The target was ParD, a bacterial antitoxin. Its binding site lay mostly on helices, where hydrophobic and charged side chains sat side by side, and the binder was an antibody Fv. All structures and binding effects described here came from computation, not measurement.

Target sequence: MSMQRKTITITEQMESWVKTQVESGKYGNDSEYFRDLVRKDQERREAENHLRYLLDEAESSGMSERSPQEIWAEAEIRLTGN

Starting design: VH: QVQLQESGPGLVKPSETLSLTCTVSGFSVSKYFLHWVRQAPGKGLEWLGVIGTSGKTSYNTPFTSRLTISVDTSKNQFSLKLSSVTAADTAVYYCARGPSYAFDHWGQGTLVTVSS VL: EIVLTQSPDFQSVTPKEKVTITCRASQSVIVVLHWYQQKPDQSPKLLIKHAETLMSGIPSRFSGSGSGTDFTLTINSLEAEDAATYYCQQGMYNPYTFGQGTKLEIK

Predicted starting complex, target first:
């Protein structure tokens, strides 16, 4: 896996928050924290697109027996596990 | 071609029951969720309620005691009855089709005025 | 009940300009947010479903974006026939609710 270097500017408040997360021991450094944020954003977008797909499928049948909340719960499970 | 058309009296006296019928073509009332939405003159849209494919209804909270939505599959129609009307119920009433999430087809709307 | 707050309430716009309308939900509706166009004396017309899916027959100058609580309808290069009132509507939670509307007029 090829790593790319980026330089970003963040506010003092954002810097303080990132520092808290790294000092908690969850992340080894700032870069790990930001990589995790990007990964989580990608996973959420995938789950949202899956919800659109499932809602469209229900709409095409002309019958919907499942609420959007029930459908989202399934999509969210995929986000947190297999 | 999917079409919905509201019909009913345009004038209703206070305390009486407002009764509207939506006649549909291009689909069966038994296959889709069917909604009523209203719009007071110069105001926004207000969802009133829905009847689902099983015949189950769900009504917006302010209307639970006054609103009845029913379906007549033999006529391919569904209807709205709103009891004990006041001037605040004056609005354009729309019937709409949609899955339970969005309203993809609408009737043209019918103005109902509540006045003595 | 989920409150949808649109901004602005009213906008006067010159043709060919880009128009942005926002809708903010009082709690997350994930992506179950739809946009309607209503011209005077007409019924609403569904433009965009599920935040970003353009309905068949709707011009490509219309687009939608957002998820969670913040949503945007964009009209790229406004045309005269786009003068209308626009509503957002959430379908995630019963009762289904609409925003208060945004009226666009042509300068």
């Amino acid at each position: 896996m090829s790593m790319q270097r980026k330089t970003i500017t963040i506010t003092e408040q954002m810097e303080s928050w990132v520092k808290t997360q790294v000092e908690s021991g969850k992340y080894g450094n700032d870069s790990e924290y930001f990589r995790d944020l990007v990964r989580k954003d990608q996973e959420r977008r995938e789950a949202e697109n899956h919800l659109r797909y499932l809602l469209d499928e229900a709409e095409s049948s002309g019958m919907s027996e499942r609420s959007p909340q029930e459908i989202w719960a399934e999509a969210e499970i995929r986000l947190t596990g297999n | 071609q999917v079409q919905l058309q509201e019909s009913g009296p345009g004038l209703v006296k206070p305390s009486e029951t407002l009764s509207l019928t939506c006649t549909v073509s291009g689909f069966s009332v038994s296959k889709y969720f069917l909604h009523w939405v209203r719009q007071a003159p110069g105001k926004g849209l207000e969802w009133l309620g829905v009847i689902g494919t099983s015949g189950k209804t769900s009504y917006n909270t302010p209307f639970t005691s006054r609103l009845t939505i029913s379906v007549d599959t033999s006529k391919n129609q569904f209807s709205l009855k709103l009891s004990s009307v006041t001037a605040a119920d004056t609005a354009v009433y729309y019937c709409a089709r949609g899955p339970s999430y969005a309203f993809d087809h609408w009737g043209q709307g019918t103005l109902v005025t509540v006045s003595s | 009940e989920i409150v949808l707050t649109q901004s602005p309430d009213f906008q006067s716009v010159t043709p060919k300009e880009k128009v942005t309308i926002t809708c903010r939900a009082s709690q997350s509706v994930i992506v179950v947010l739809h946009w309607y166009q209503q011209k005077p004396d007409q019924s609403p017309k569904l433009l965009i479903k599920h935040a970003e899916t353009l309905m068949s027959g709707i011009p490509s100058r219309f687009s939608g974006s957002g998820s969670g609580t913040d949503f945007t309808l964009t009209i790229n290069s406004l045309e005269a026939e786009d003068a209308a009132t626009y509503y957002c509507q959430q379908g995630m939670y019963n009762p289904y609710t609409f925003g208060q509307g945004t009226k666009l007029e042509i300068k």

Residues are numbered sequentially along each chain, not by an antibody convention. At the start, VL made most of the contacts. VL I30, V31 and M92 lay against a target surface that included L51, R52, P68 and W72, while VL K49 paired with the acidic target residues D56 and E59. VH contributed through Y32, P99 and Y101. Each mutant was built on, and compared with, the best design so far, called the parent sequence.

The model said that VL E52S left the interface with the target intact. In CDR-L2, the glutamate had rested against target R52 and formed a salt bridge with it. Serine offered a hydrogen bond instead, suggesting that a neutral polar partner could serve that arginine about as well. The parent sequence stayed unchanged, as it did after any tie or loss.

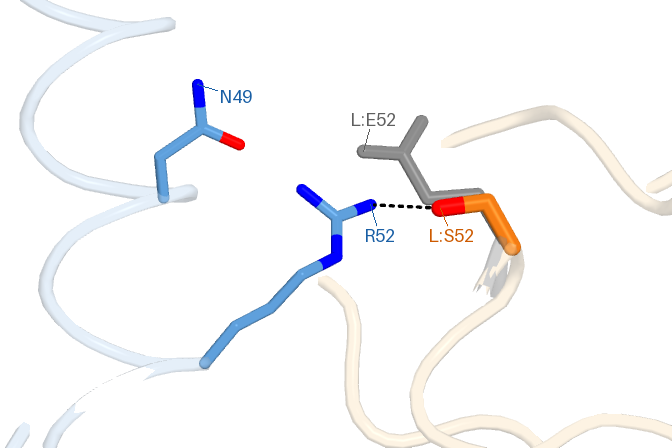
VL E52S is shown near target N49 and R52, with the old side chain gray, the new one orange and target residues blue. These views use one predicted model apiece and draw its polar contacts as dashes; only those that persist from model to model count as bonds in the text.

VH Y101Q yielded a binder predicted to grip the target about as firmly as the parent sequence. This CDR-H3 tyrosine had lain across target L55, E59 and P68, whereas glutamine kept only P68. The contacts did not explain why losing the ring cost so little.

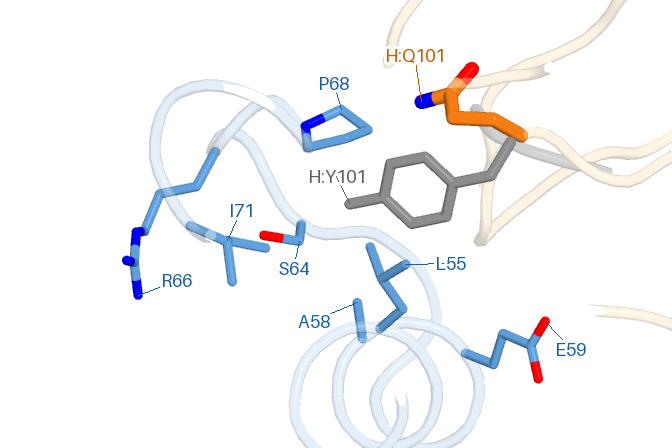
VH Y101Q is shown with target residues including L55, E59 and P68.

Upon VL I30L, the complex was expected to form about as readily. Both isomers, in CDR-L1, covered the hydrophobic target residues L51 and W72. Nearby, VL S67 gained a hydrogen bond to target R44, and VL M92 lost its contact with target W72.

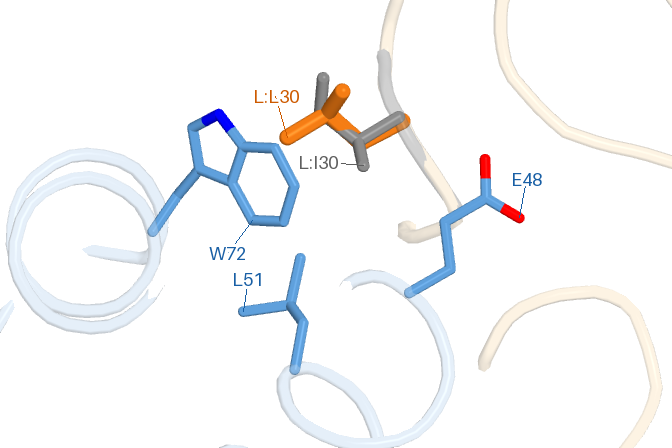
VL I30L is shown beside target E48, L51 and W72.

With the parent sequence as the baseline, VL G91R kept predicted affinity about level. Glycine in CDR-L3 had only grazed target P68, and the much larger arginine did no more. A hydrogen bond from VL H50 to target E59 disappeared without evident cost.

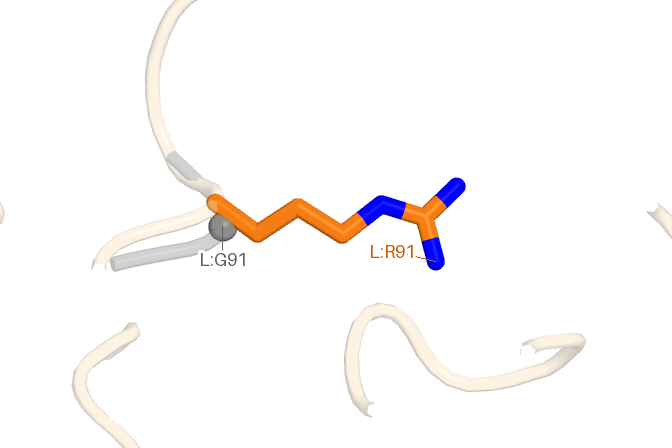
VL G91R is shown with no target residue close enough to draw.

Judged against the parent sequence, the VL V31Q + T53N mutant had a looser predicted hold. VL V31 in CDR-L1 had leaned on target E48 and R52, while VL T53 in CDR-L2 had no consistent contact. The mutant could not be placed reliably on the target, so its contacts were unknown. Losing the valine's compact nonpolar surface was a plausible cause, but neither mutation was tested alone.

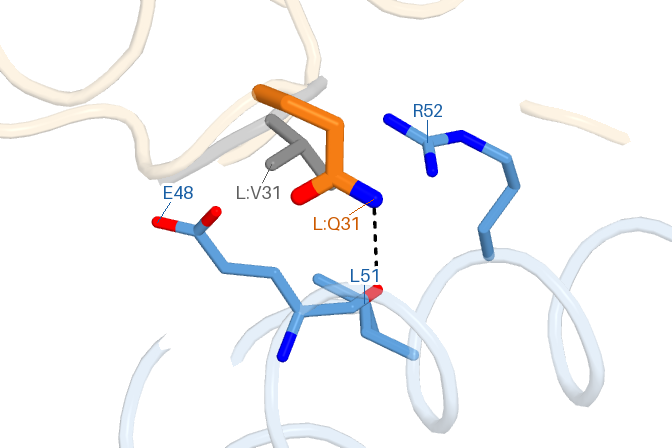
VL V31Q is shown with target E48, L51 and R52.

According to the model, VH T53F left the interface about as strong as before. Threonine in CDR-H2 had merely brushed target G62 and M63, and phenylalanine settled against both. Added contact, in other words, did not necessarily make a better design.

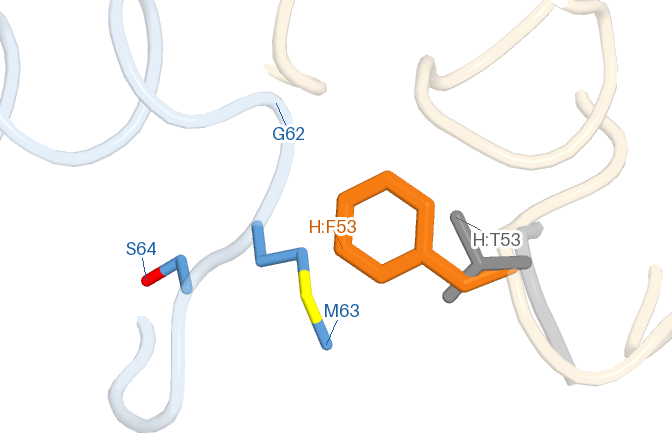
VH T53F is shown near target G62, M63 and S64.

VH K31Q gave a binder whose computed grip roughly matched that of the parent sequence. The CDR-H1 lysine had skimmed target G62 and M63, and glutamine skimmed only G62. Target E59 gained a hydrogen bond from VH S100 while losing one from VL H50 and its packing with VH Y101, changes that may have offset each other.

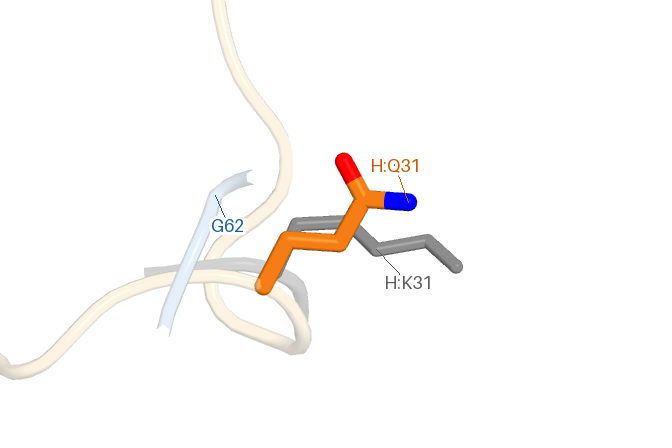
VH K31Q is shown beside target G62.

Upon VH P99K, the complex was predicted to form more readily. Proline in CDR-H3 had rested on target E59, whereas lysine made a backbone hydrogen bond to it. The neighbouring VH S100 gained a hydrogen bond to target D56 and a backbone one to E59, and the backbone of VH T53 bonded to target E65. In exchange, VL K49 and H50 gave up their bonds to target E59.

Proline has no backbone NH to donate and restricts the shape of a loop. Removing it probably let CDR-H3 present its backbone to the acidic helix, which may have mattered as much as the added positive charge. This mutant became the parent sequence.

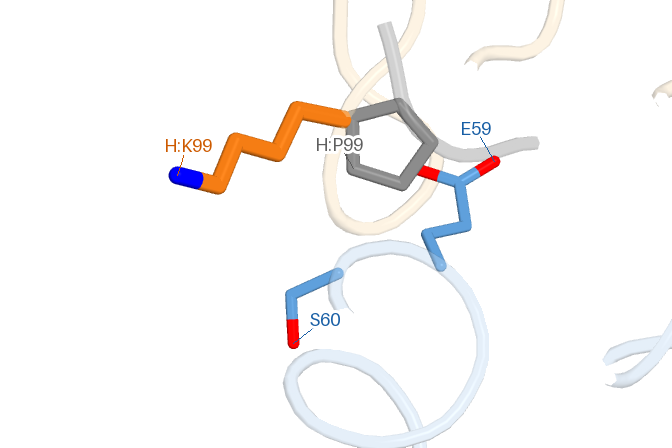
VH P99K is shown near target E59 and S60, with the old binder laid onto the new pose.

Against this new baseline, VH Y101W left predicted affinity about the same. Tyrosine had contacted target L55 and P68, with hydrogen bonds to E59 and the backbone of R66. Tryptophan lost those bonds but covered target L55, A58 and P68, so its broader ring may have made up the difference.

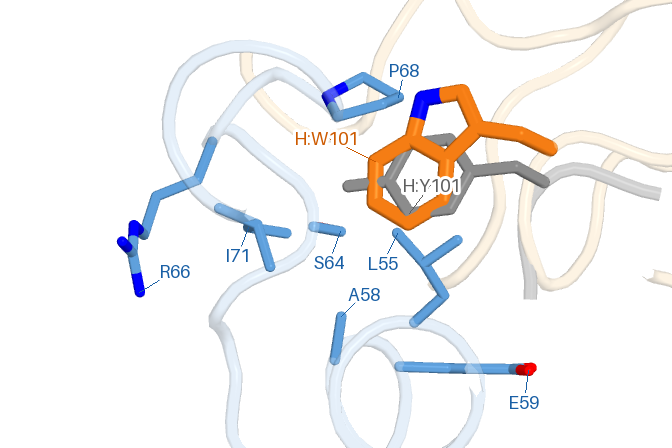
VH Y101W is shown with target residues including L55, A58, E59, R66 and P68.

The VL I30L mutant, now built with VH K99 present, had a modelled hold neither firmer nor looser than that of the parent sequence. Leucine again took over the contacts with target L51 and W72. VH Y101 picked up target I71, while VL M92 let go of target W72.

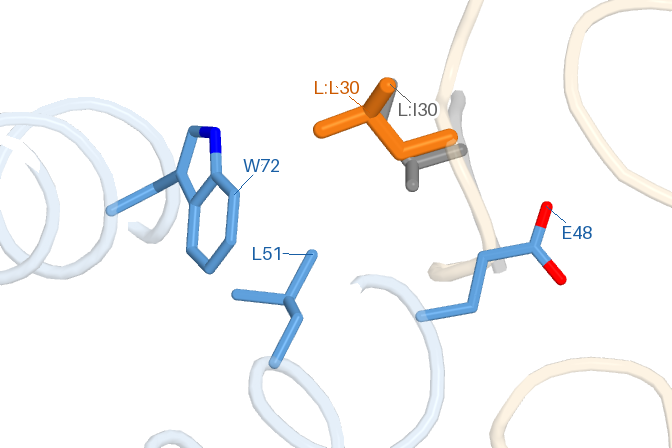
VL I30L is shown with target E48, L51 and W72.

The model indicated that VH G52N preserved the strength of the interface. Both residues at this CDR-H2 position lay just within reach of target E65. That loop glutamate lost its packing with VH F33 and its backbone hydrogen bonds from VH T53 and S54, so the contacts did not account for the tie.

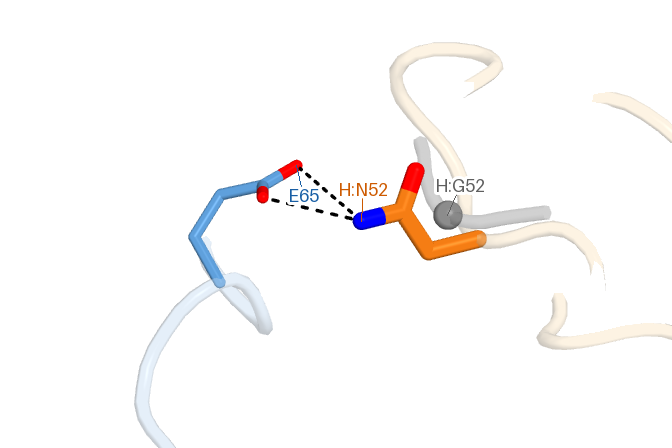
VH G52N is shown beside target E65.

VL V31I + G91A yielded a binder predicted to grip the target more firmly than the parent sequence. Isoleucine kept the valine's contacts with target E48 and R52 and, being one carbon larger, also reached L51. Alanine, like glycine, hardly touched target P68. Fuller hydrophobic packing at VL 31 was the likelier explanation, although no mutant separated the two effects. Both mutations were carried forward.

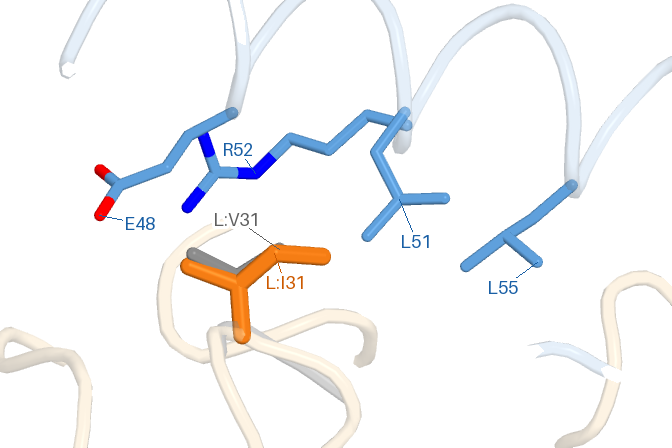
VL V31I is shown among target E48, L51, R52 and L55.

Upon VH K99R, the modelled complex formed about as readily. In the current parent sequence the lysine only brushed target E59, and arginine made a backbone hydrogen bond to it. Both residues have a backbone NH and a positive charge, so the tie could not reveal which feature mattered more.

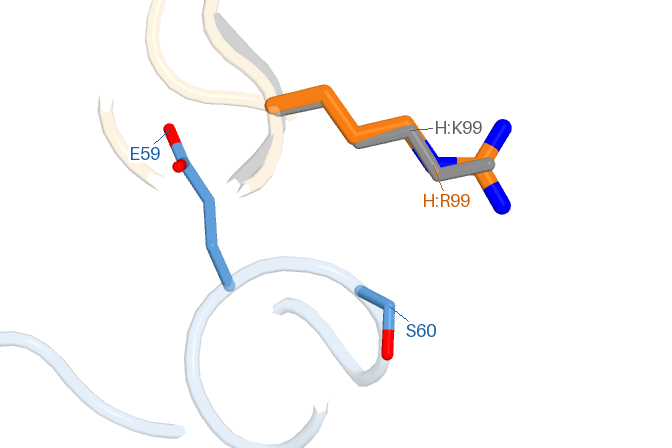
VH K99R is shown near target E59 and S60.

With the parent sequence as the baseline, VH F33R raised predicted affinity. Old and new side chains in CDR-H1 both made only glancing contact with target E65, although VH S54 now packed against that residue. Direct contacts explained little here. Because charges act over a distance, arginine may have been attracted to this acidic part of the target without forming a salt bridge. The mutation joined the parent sequence.

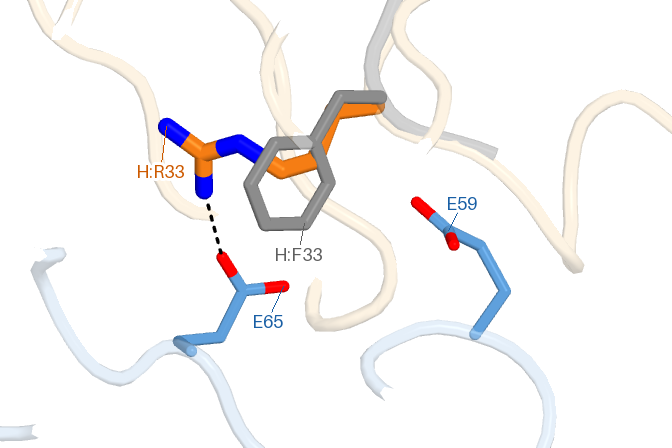
VH F33R is shown with target E59 and E65.

Judged against that parent sequence, the VH S100M + Y101W mutant had a far looser predicted hold. Methionine spread over target L55, D56 and E59 and kept the backbone bond to E59, but lost the serine's hydrogen bond to D56. Tryptophan retained the tyrosine's contacts except target A58. Elsewhere, VH Y32, VH S54 and VL V32 lost their packing on target E59, E65 and L55, respectively.

Since VH Y101W alone had been tolerated in an earlier parent sequence, the likelier causes were the loss of the small polar serine or crowding by two bulky neighbours.

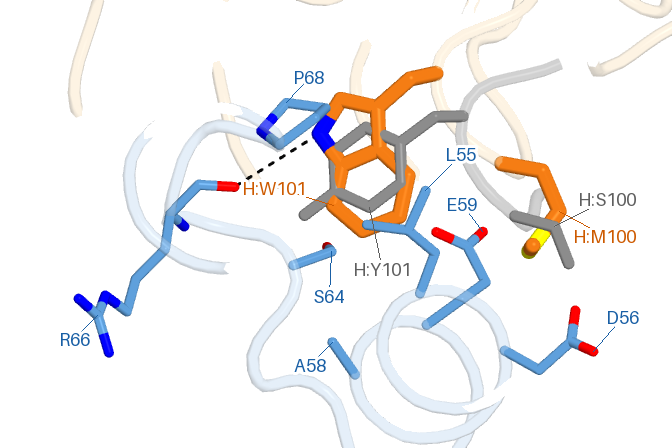
VH S100M + Y101W is shown with target residues including L55, D56, E59 and P68.

The model said that VH R33D weakened the interface. Where arginine had grazed target E65, aspartate lay against target M63. VH T53 lost its hydrogen bonds to target E65, and VH S100 lost its backbone bond to target E59. Repulsion from these glutamates would fit the wider pattern at VH 33, where positive arginine outranked both neutral phenylalanine and negative aspartate.

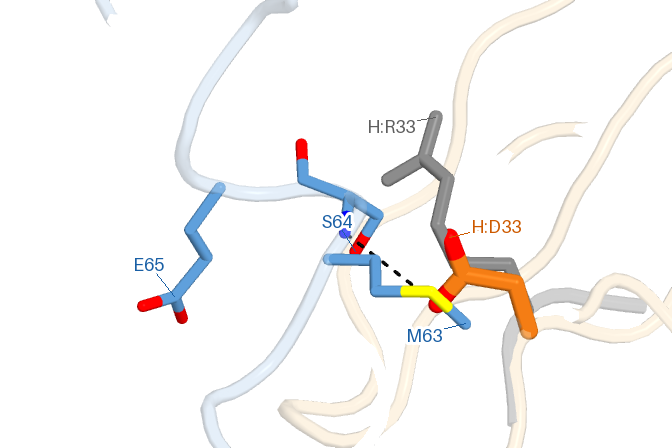
VH R33D is shown near target M63, S64 and E65.

VL I31Q + K49P produced a binder expected to grip the target far less firmly than the parent sequence. Glutamine kept the contact with target E48 but lost L51 and R52, and proline removed the framework lysine's salt bridge to target D56. Target R52 also lost its backbone hydrogen bond from VL H50 and its packing and salt bridge with VL E52. New hydrogen bonds from VL T53 to target R52 and from VL M92 to target Q69 evidently did not compensate. Proline may have distorted the adjoining CDR-L2, but the two mutations' shares were unresolved.

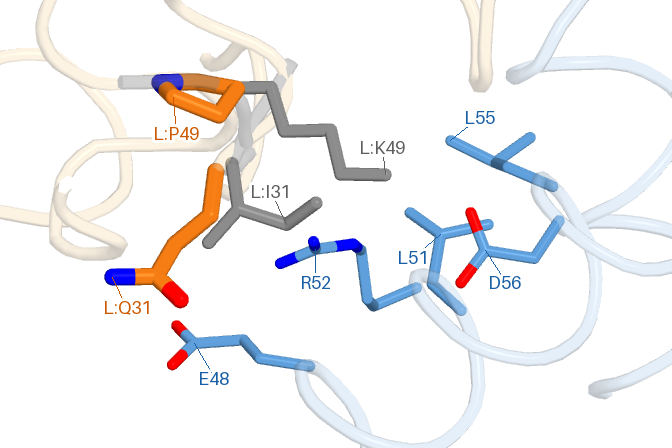
VL I31Q + K49P is shown with target E48, L51, R52, L55 and D56.

Upon VL I30L in this parent sequence, the complex was once more predicted to form about as readily. Leucine covered target L51 and W72 as isoleucine had, although VL M92 lost its contact with target W72 and its backbone hydrogen bond to target Q69.

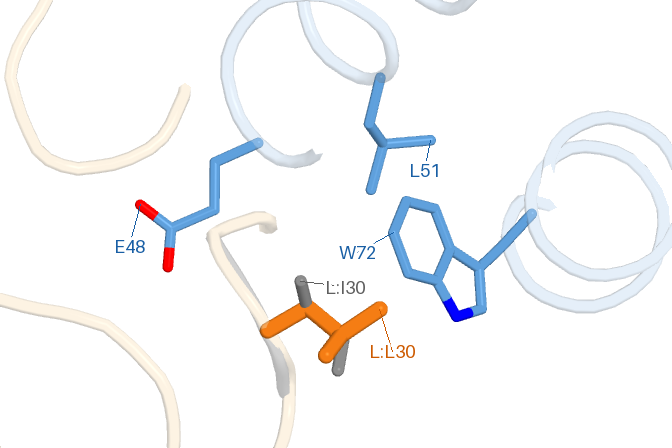
VL I30L is shown next to target E48, L51 and W72.

The best design overall carried VH F33R + P99K and VL V31I + G91A. It ranked far above the start in the predictions, and its interface was modelled with moderate confidence.

Final design: VH: QVQLQESGPGLVKPSETLSLTCTVSGFSVSKYRLHWVRQAPGKGLEWLGVIGTSGKTSYNTPFTSRLTISVDTSKNQFSLKLSSVTAADTAVYYCARGKSYAFDHWGQGTLVTVSS VL: EIVLTQSPDFQSVTPKEKVTITCRASQSVIIVLHWYQQKPDQSPKLLIKHAETLMSGIPSRFSGSGSGTDFTLTINSLEAEDAATYYCQQAMYNPYTFGQGTKLEIK

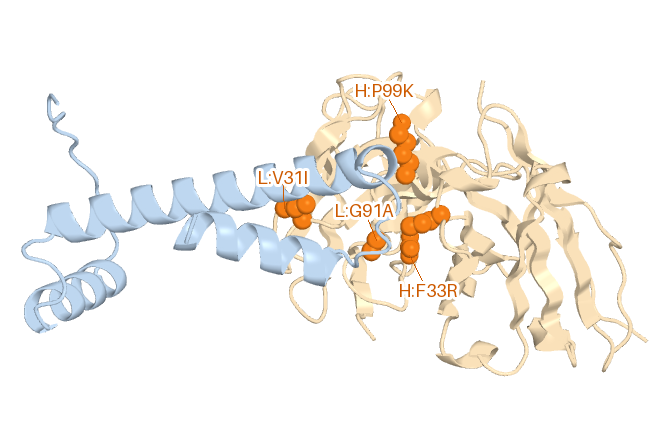
The whole final complex is shown with the target pale blue, the binder pale orange and side chains that differ from the start as orange spheres.

Taken together, the predictions favored a binder that covered the hydrophobic residues of ParD while meeting the charges around them. In VL, that meant isoleucine or leucine at 30 against target L51 and W72, and isoleucine at 31 against target E48, L51 and R52, the latter tested only alongside alanine at 91. VL K49 paired with target D56, VL H50 lay against target R52 and L55, and VL M92 covered target P68, Q69 and W72. Either glutamate or serine at VL 52 suited target R52.

In VH, the predictions favored lysine or arginine over proline at 99, a small hydrogen-bonding serine at 100 facing target D56 and E59, and arginine at 33 near target E65. VH Y101 spanned target L55, A58, P68 and I71, although glutamine and tryptophan were each tolerated in earlier parent sequences. Larger side chains at VH 52, VH 53 or VL 91 brought no predicted gain when tried alone. The changes to avoid were aspartate at VH 33, methionine with tryptophan at VH 100 and 101, and glutamine at VL 31 paired with either VL T53N or VL K49P.